Client: The target is phosphoribosyl-AMP cyclohydrolase, with the sequence MITVEEVNKAQESWGYGIVKIGELKSSLKECRMYALNFIKKMYNFDNGSVQFKPTKAADSQFRNDLKGALSYFIADDSDYNEDGGFAINPWTKVEFQNNSINIYDDIAIAMGNYFFTDLNGGKTKVEYSFVYKKNDLGKLKIILHHSSLPYSK

The starting minibinder is SLQDFRDRLEALIAAGDEDAGFELFIDYYNKTVDGDEELEAAVLEDAPDDIADEFEDDDDLPYVMARRIVVGRDEAVLQVFLDRLEAQ

Computed backbone of the complex, before any changes:
């Protein structure tokens, strides 16, 4: 049903999309349109529930709809004043390092670290949990994404 | 329906509602083309050469097309897309 290769490819596509959004930051229109396409491609918002707790969301911690997720990635939404736009930092590289991937028919669960490289070459280590579900068209969609900084001290 | 999609999209373009038009195109593409390998290849083959040169990843095709059709108001690209879908 789902393979590890499909999970790895979904992670690569996610990382590619994050980098592309950042590359478009100087044009809000292009950035928003690309990010909208990215979120619809990667997340299951159009076909069902998505549970999303991104790292830097503090006041509205959970972004369980398209509007909140879009604002998290690119900001520019007055309903989410806390957002600086995670993807428009920007990042030049996103690298995944799965700790484990468990596959249950049409569900896959991945937990691990991803590393975000900024314009100065600095890397930020973040922890993720992703749950993927295969939709009716055979596409792998995120139904849960939890992301946090590693525990400090 | 293809005719409902066409009517709604053209109305949004005429109204200058680029955000709604873009989202409508992406939703329709994802519902009809995405996941159908033969149709995806045909849509890519139909695309003008300059569209094919705008992206490194085939997954960016709907984004590039939606921009050309909705923001660029490229009626020729829209009509080629509609004709392909009609032929299905």
């Amino acid at each position: 049903m789902i393979t590890v290769e499909e999970v790895n490819k979904a992670q690569e596509s996610w990382g590619y999309g994050i980098v592309k959004i950042g590359e478009l930051k100087s044009s809000l229109k292009e950035c928003r349109m690309y990010a909208l396409n990215f979120i619809k491609k990667m997340y299951n918002f159009d076909n069902g529930s998505v549970q999303f707790k991104p790292t830097k969301a503090a006041d509205s911690q959970f972004r369980n709809d398209l509007k909140g997720a879009l604002s998290y990635f690119i900001a520019d939404d007055s309903d989410y004043n806390e957002d600086g736009g995670f993807a428009i930092n920007p990042w030049t590289k996103v690298e995944f390092q799965n700790n484990s991937i468990n596959i249950y028919d049409d569900i896959a669960i991945a937990m691990g670290n991803y590393f975000f490289t900024d314009l100065n070459g600095g890397k930020t280590k973040v922890e993720y949990s992703f749950v993927y579900k295969k939709n009716d068209l055979g596409k792998l969609k995120i139904i849960l994404h939890h992301s946090s900084l590693p525990y400090s001290k | 329906s293809l005719q409902d999609f066409r009517d709604r999209l053209e109305a949004l373009i005429a109204a200058g509602d680029e955000d709604a038009g873009f989202e409508l195109f992406i939703d329709y593409y994802n519902k009809t083309v995405d996941g159908d390998e033969e149709l995806e290849a045909a849509v890519l083959e139909d695309a003008p050469d300059d569209i094919a040169d705008e992206f490194e990843d085939d997954d960016d095709l709907p984004y590039v097309m939606a921009r050309r059709i909705v923001v660029g108001r490229d009626e020729a690209v829209l009509q080629v897309f509609l004709d392909r879908l009609e032929a299905q």

All structures and binding changes here are computed by a predictive model, not measured.

Give me a call on isoleucine in place of the binder's Phe55: keep, cut, or indifferent?

Consultant: Keep; predicted binding improves, and this mutant becomes the incumbent. Neither side chain at this loop position stays in contact with the target. Nearby, the binder's Asp59 gains a hydrogen bond to target Ser13 and a salt bridge with target Lys41, so the effect may be indirect.

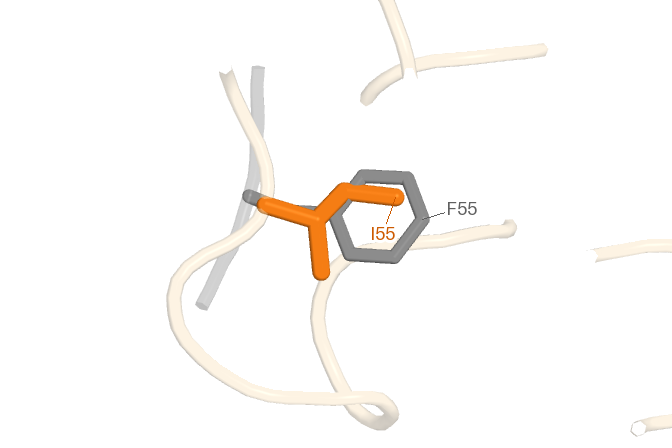
Isoleucine in place of Phe55, with the old side chain gray and the new one orange; target residues, blue in these close-ups, are too distant to appear. Throughout, dashed lines are the polar contacts of just the one model drawn; only those that persist from model to model count as bonds in the text.

Client: Tell me whether glutamate in place of Asp27 improves the binder's affinity.

Consultant: No, predicted affinity is steady, so Asp27 stays. On the binder's second helix, either acid forms a salt bridge with target Lys40 while lying near the like-charged target Asp46. The longer glutamate also packs against Lys40, but the binder's Glu23 loses that lysine and its Asp59 loses the bridge to target Lys41. The changes may cancel.

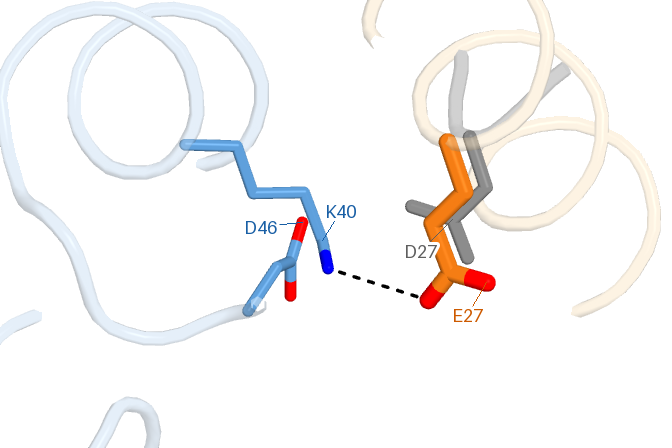
Glutamate in place of Asp27, with target Lys40 and Asp46.

Client: Briefly: leucine in place of Ile55, and binding?

Consultant: No appreciable effect is predicted, and isoleucine stays. Leucine makes no lasting target contact either. The binder's Asp59 lets go of target Ser13 and Lys41, while its Glu40 gains a salt bridge with target Lys139. Those Asp59 contacts are therefore an uncertain explanation for isoleucine's earlier gain.

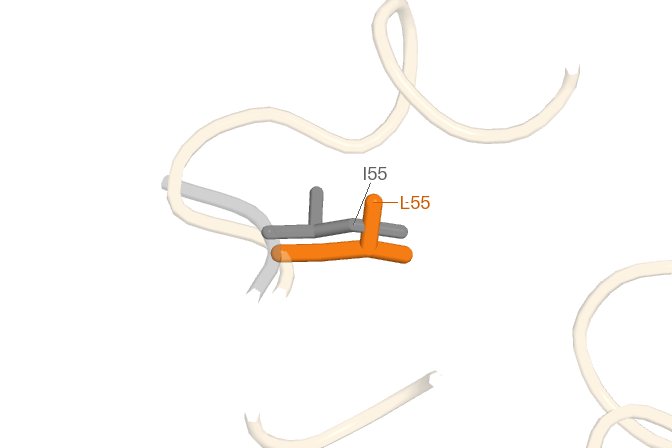
Leucine in place of Ile55, with no target residue near enough to show.

Client: Suppose histidine were introduced in place of Asp57. What would happen to binding?

Consultant: It would likely improve, by prediction, and this mutant is the new incumbent. The loop aspartate only rests against target Tyr16. Histidine keeps that contact, packs against target Glu12 and Ser13, and hydrogen-bonds to Glu12. A ring that can donate a hydrogen bond plausibly suits this acidic spot better than another acid does.

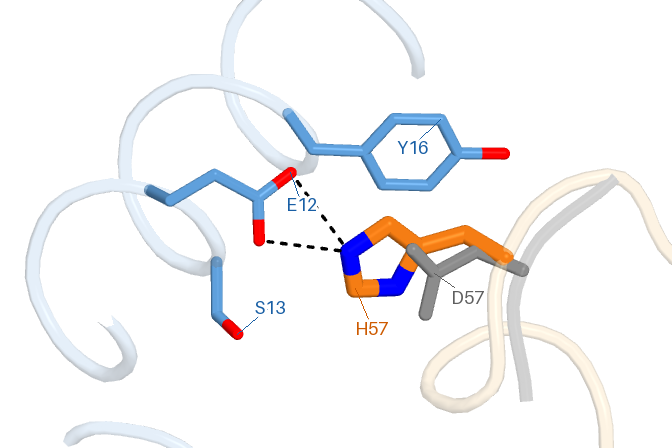
Histidine in place of Asp57, with target Glu12, Ser13 and Tyr16.

Client: Your call on tryptophan in place of Glu56: keep, cut, or indifferent?

Consultant: Cut; modelled binding worsens. This loop glutamate lies near the target's Glu23, so replacing it should ease a repulsion, yet tryptophan only grazes target Tyr16. The contacts don't explain the loss, though a large hydrophobic ring with little to cover may be a poor fit.

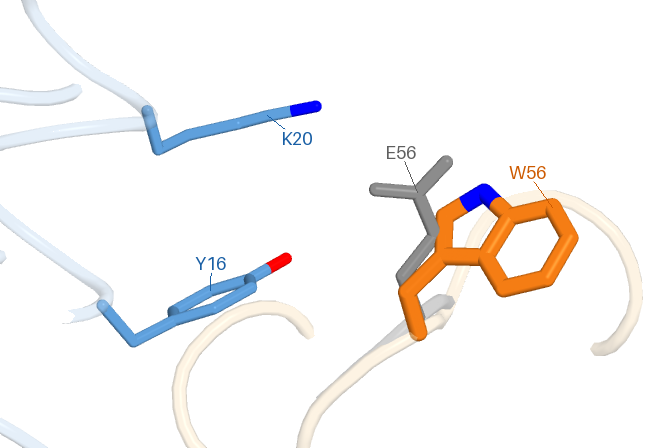
Tryptophan in place of Glu56, with target Tyr16 and Lys20.

Client: Does valine in place of Asp27 improve affinity?

Consultant: No, predicted affinity drops sharply. The mutant has no reliable docked arrangement, so its contacts can't be read. Valine cannot form aspartate's salt bridge with target Lys40. Since glutamate keeps that bridge and is tolerated, the negative charge probably matters, despite target Asp46 nearby.

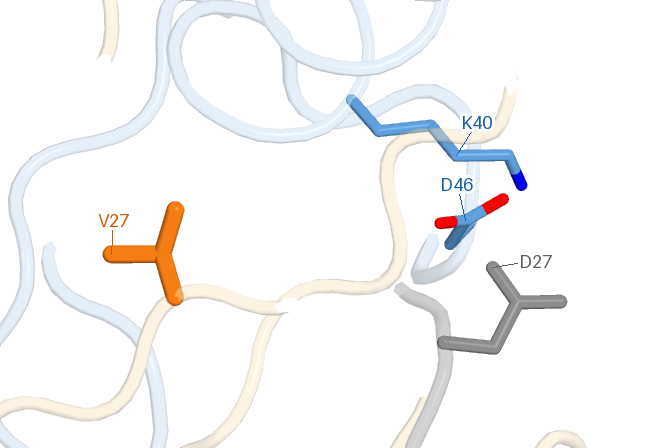
Valine in place of Asp27, laid onto the incumbent's pose, with target Lys40 and Asp46.

Client: Briefly: tyrosine in place of His57, and binding?

Consultant: It impairs predicted binding, so histidine stays. Tyrosine still packs against target Ser13 and Tyr16, but it hydrogen-bonds to Ser13 and loses all contact with target Glu12. Both aspartate and tyrosine miss Glu12, which suggests that reaching it is histidine's advantage.

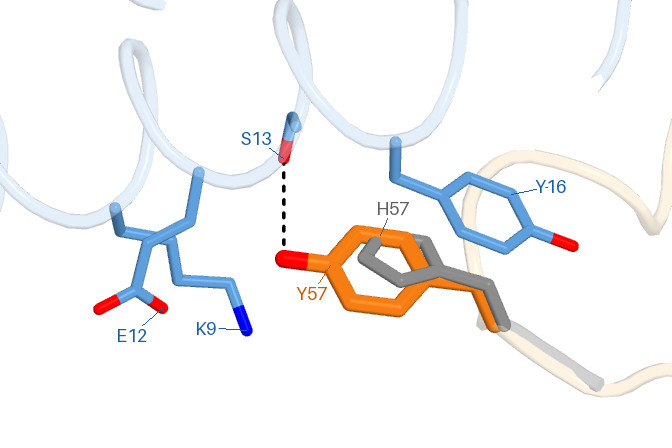
Tyrosine in place of His57, with target Lys9, Glu12, Ser13 and Tyr16.

Client: Suppose we put tyrosine in place of Asp59. What happens?

Consultant: Binding would probably weaken, according to the model. At the start of the binder's fifth helix, aspartate hydrogen-bonds to target Ser13 and lies against target Lys41. Tyrosine touches more, packing against the target's Ser13, Tyr16, Tyr34, Lys41 and Met42 and hydrogen-bonding to its backbone at Ser13 and Gly17. I infer that the wider contact doesn't make up for losing a compact acid beside a lysine.

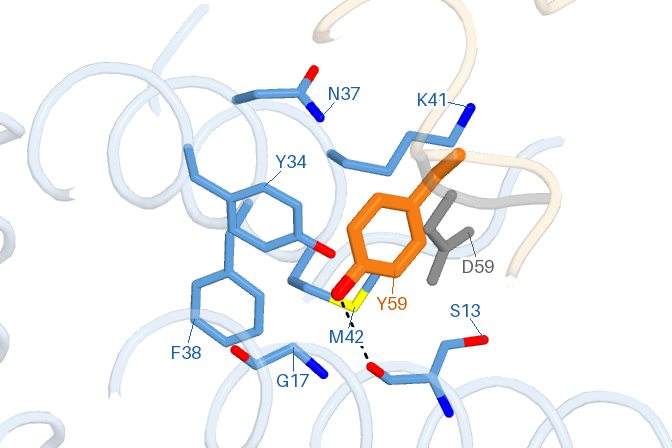
Tyrosine in place of Asp59, with target Ser13, Gly17, Tyr34, Asn37, Phe38, Lys41 and Met42.

Client: Keep, cut, or indifferent on isoleucine in place of Phe22?

Consultant: Cut; computed binding worsens. From the second helix, phenylalanine covers the target's hydrophobic Met33 and Leu36, whereas isoleucine reaches only Met33. The binder also shifts, and its Glu23 stops packing against target Leu36 and Lys40. Despite new contacts elsewhere, the ring's reach seems to matter for seating this helix.

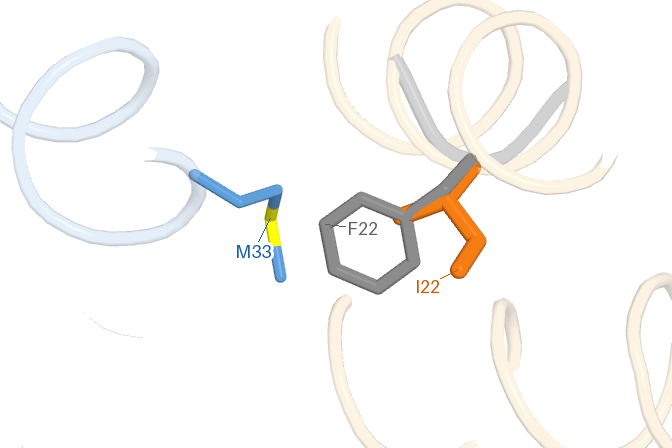
Isoleucine in place of Phe22, with target Met33 and the old binder laid onto the new pose.

Client: Can you tell me whether tyrosine in place of Asp34 improves affinity?

Consultant: No, affinity is predicted to drop. This loop aspartate forms salt bridges with target Lys41 and Lys139. Tyrosine packs against both lysines but has no charge to pair with them, which is the likely cost.

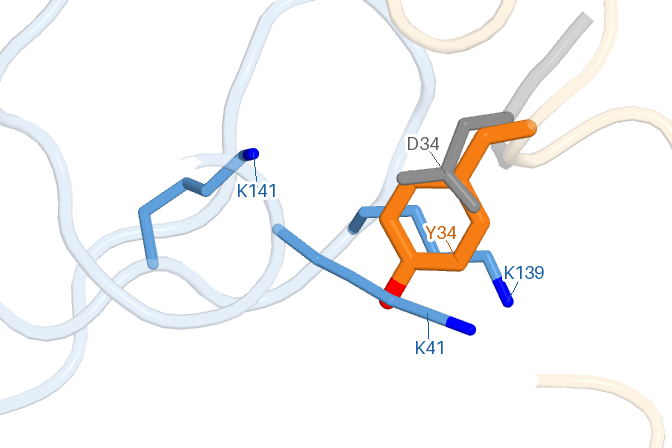
Tyrosine in place of Asp34, with target Lys41, Lys139 and Lys141.

Client: Briefly: isoleucine in place of Tyr63, and binding?

Consultant: It severely impairs modelled binding. On the fifth helix, tyrosine lies across target Met33, Tyr34 and Asn37, and isoleucine no longer reaches Met33. The binder's Phe22 and Glu23 also lose their packing against target Leu36, so the large ring may help hold both helices in position.

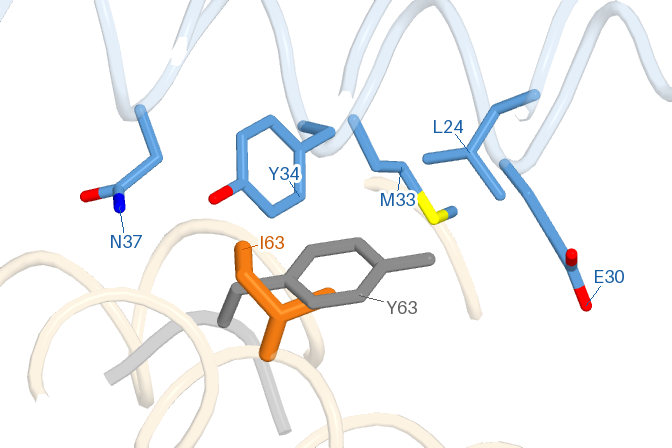
Isoleucine in place of Tyr63, with target Leu24, Glu30, Met33, Tyr34 and Asn37.

Client: Suppose valine went in place of Asn30. What would binding do?

Consultant: It is predicted to improve, making this mutant the incumbent. Asparagine, on the second helix, only brushes target Lys40, Lys41 and Leu137. Valine packs against both lysines, and the binder's Pro62 now meets Lys41 too. Lysine has a hydrocarbon stem below its charged tip, and a small nonpolar side chain probably suits those stems.

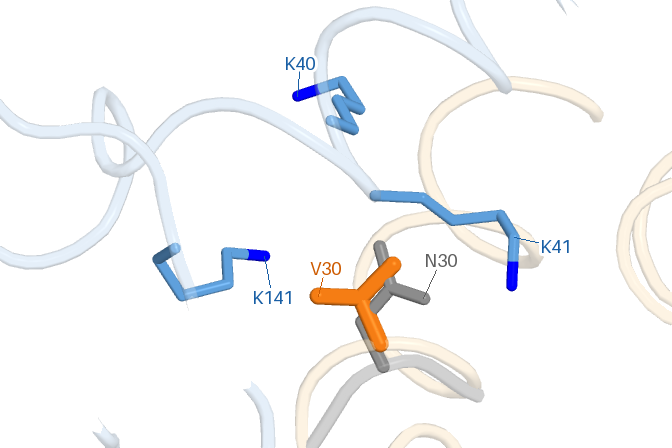
Valine in place of Asn30, with target Lys40, Lys41 and Lys141.

Client: Give me a call on glycine in place of Asp59.

Consultant: Cut; predicted binding worsens. In the incumbent, aspartate has a salt bridge with target Lys41, a hydrogen bond to target Ser13 and a backbone hydrogen bond to target Asn37. Glycine loses them all and just skims target Tyr16, while neighboring contacts rearrange. With both a larger and a smaller replacement faring worse, the acid itself appears useful.

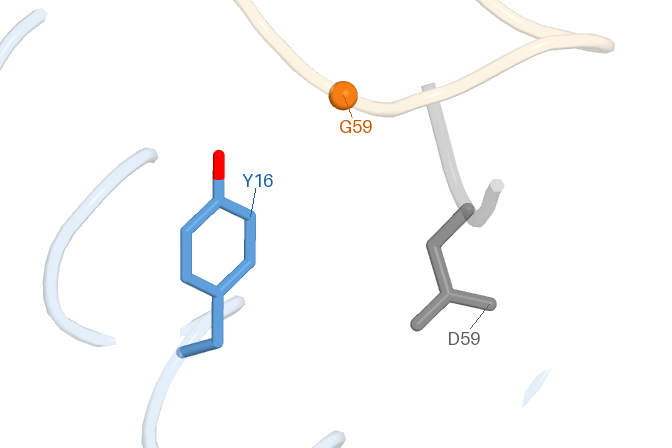
Glycine in place of Asp59, with target Tyr16 and the old binder laid onto the new pose.

Client: Does lysine in place of Glu56 raise affinity?

Consultant: No, computed affinity is steady, so glutamate stays. It now has a salt bridge with target Lys20 but remains near the target's Glu23. Lysine gives up both the attraction and the repulsion, hardly touching target Tyr16. Those changes may offset each other, and tryptophan's earlier loss seems unlikely to come simply from removing the acid.

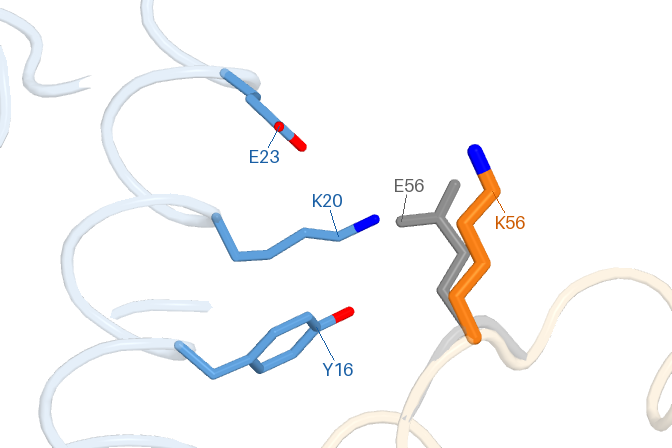
Lysine in place of Glu56, with target Tyr16, Lys20 and Glu23.

Client: Briefly: tryptophan in place of the binder's Glu23, and binding?

Consultant: It greatly impairs predicted binding. This second-helix glutamate packs against target Leu36 and Lys40 and forms a salt bridge with the lysine. With tryptophan the binder shifts, and the ring lands on target Met33 and Tyr34. The binder's Phe22 loses Met33 and Leu36, and its Glu18 loses a bridge to target Lys29. Lost charge and added bulk could both contribute.

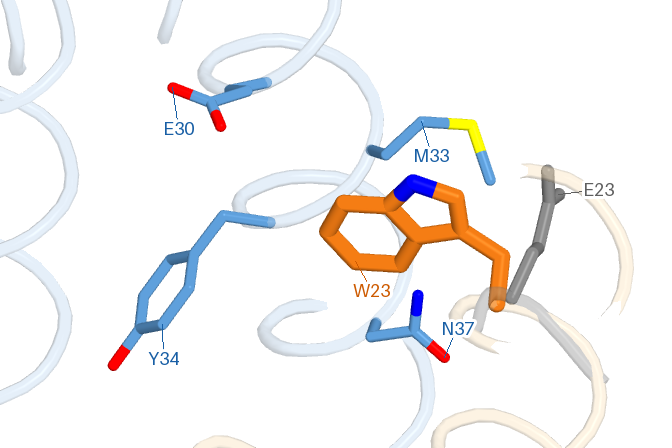
Tryptophan in place of Glu23, with target Glu30, Met33, Tyr34 and Asn37 and the old binder laid onto the new pose.

Client: Suppose isoleucine were introduced in place of Leu82. What then?

Consultant: Probably little change at all in modelled binding, so leucine stays. Neither residue, on the binder's sixth helix, maintains contact with the target, which fits the flat result.

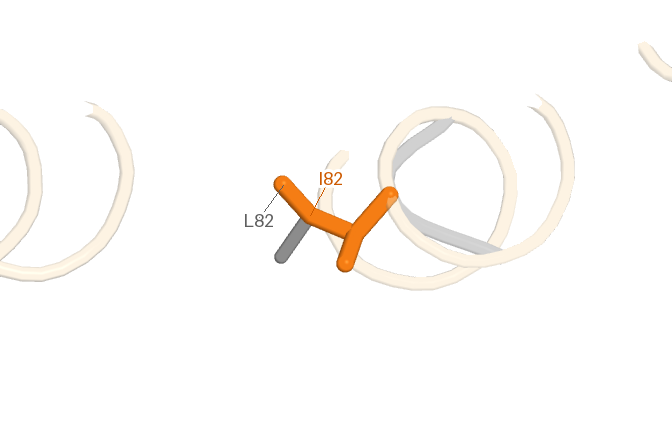
Isoleucine in place of Leu82, with no target residue close enough to show.

Client: Which design comes out best?

Consultant: The incumbent, carrying isoleucine in place of Phe55, histidine in place of Asp57 and valine in place of Asn30. It is predicted to bind far better than the starting design, and its interface is modelled with confidence. Its sequence is SLQDFRDRLEALIAAGDEDAGFELFIDYYVKTVDGDEELEAAVLEDAPDDIADEIEHDDDLPYVMARRIVVGRDEAVLQVFLDRLEAQ

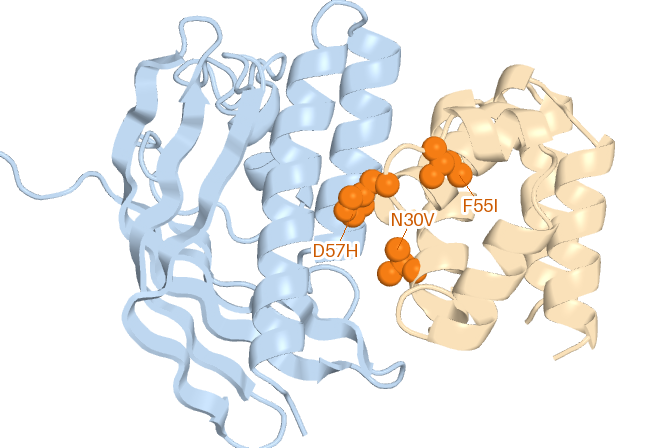
The final complex, with the target pale blue, the binder pale orange and the side chains that differ from the start as orange spheres.

Client: What does this target want from a binder?

Consultant: The predictions favor aromatic packing surrounded by well-placed acids. The binder's Phe22 and Tyr63 cover the target helix around Met33, Tyr34, Leu36 and Asn37, and isoleucine substitutes poorly for either. Acids at binder positions 23 and 27 pair with target Lys40, with aspartate or glutamate serving at 27. The binder's Asp34 pairs with target Lys41 and Lys139, and its Asp59 with Lys41 and Ser13.

They also favor a small nonpolar residue at binder position 30, against the lysine stems, and histidine at 57, reaching target Glu12. Isoleucine or leucine suits position 55, apparently indirectly, and 56 accepts either charge. The binder's Glu18, Ile26, Asp60 and Val71 also touch the target, but no mutant tests them.

What the predictions disfavor is shrinking the aromatic residues, stripping the charge from the acids facing Lys40, Lys41 and Lys139, or adding bulky rings at binder positions 23, 34, 56, 57 or 59, even when a ring touches more of the target.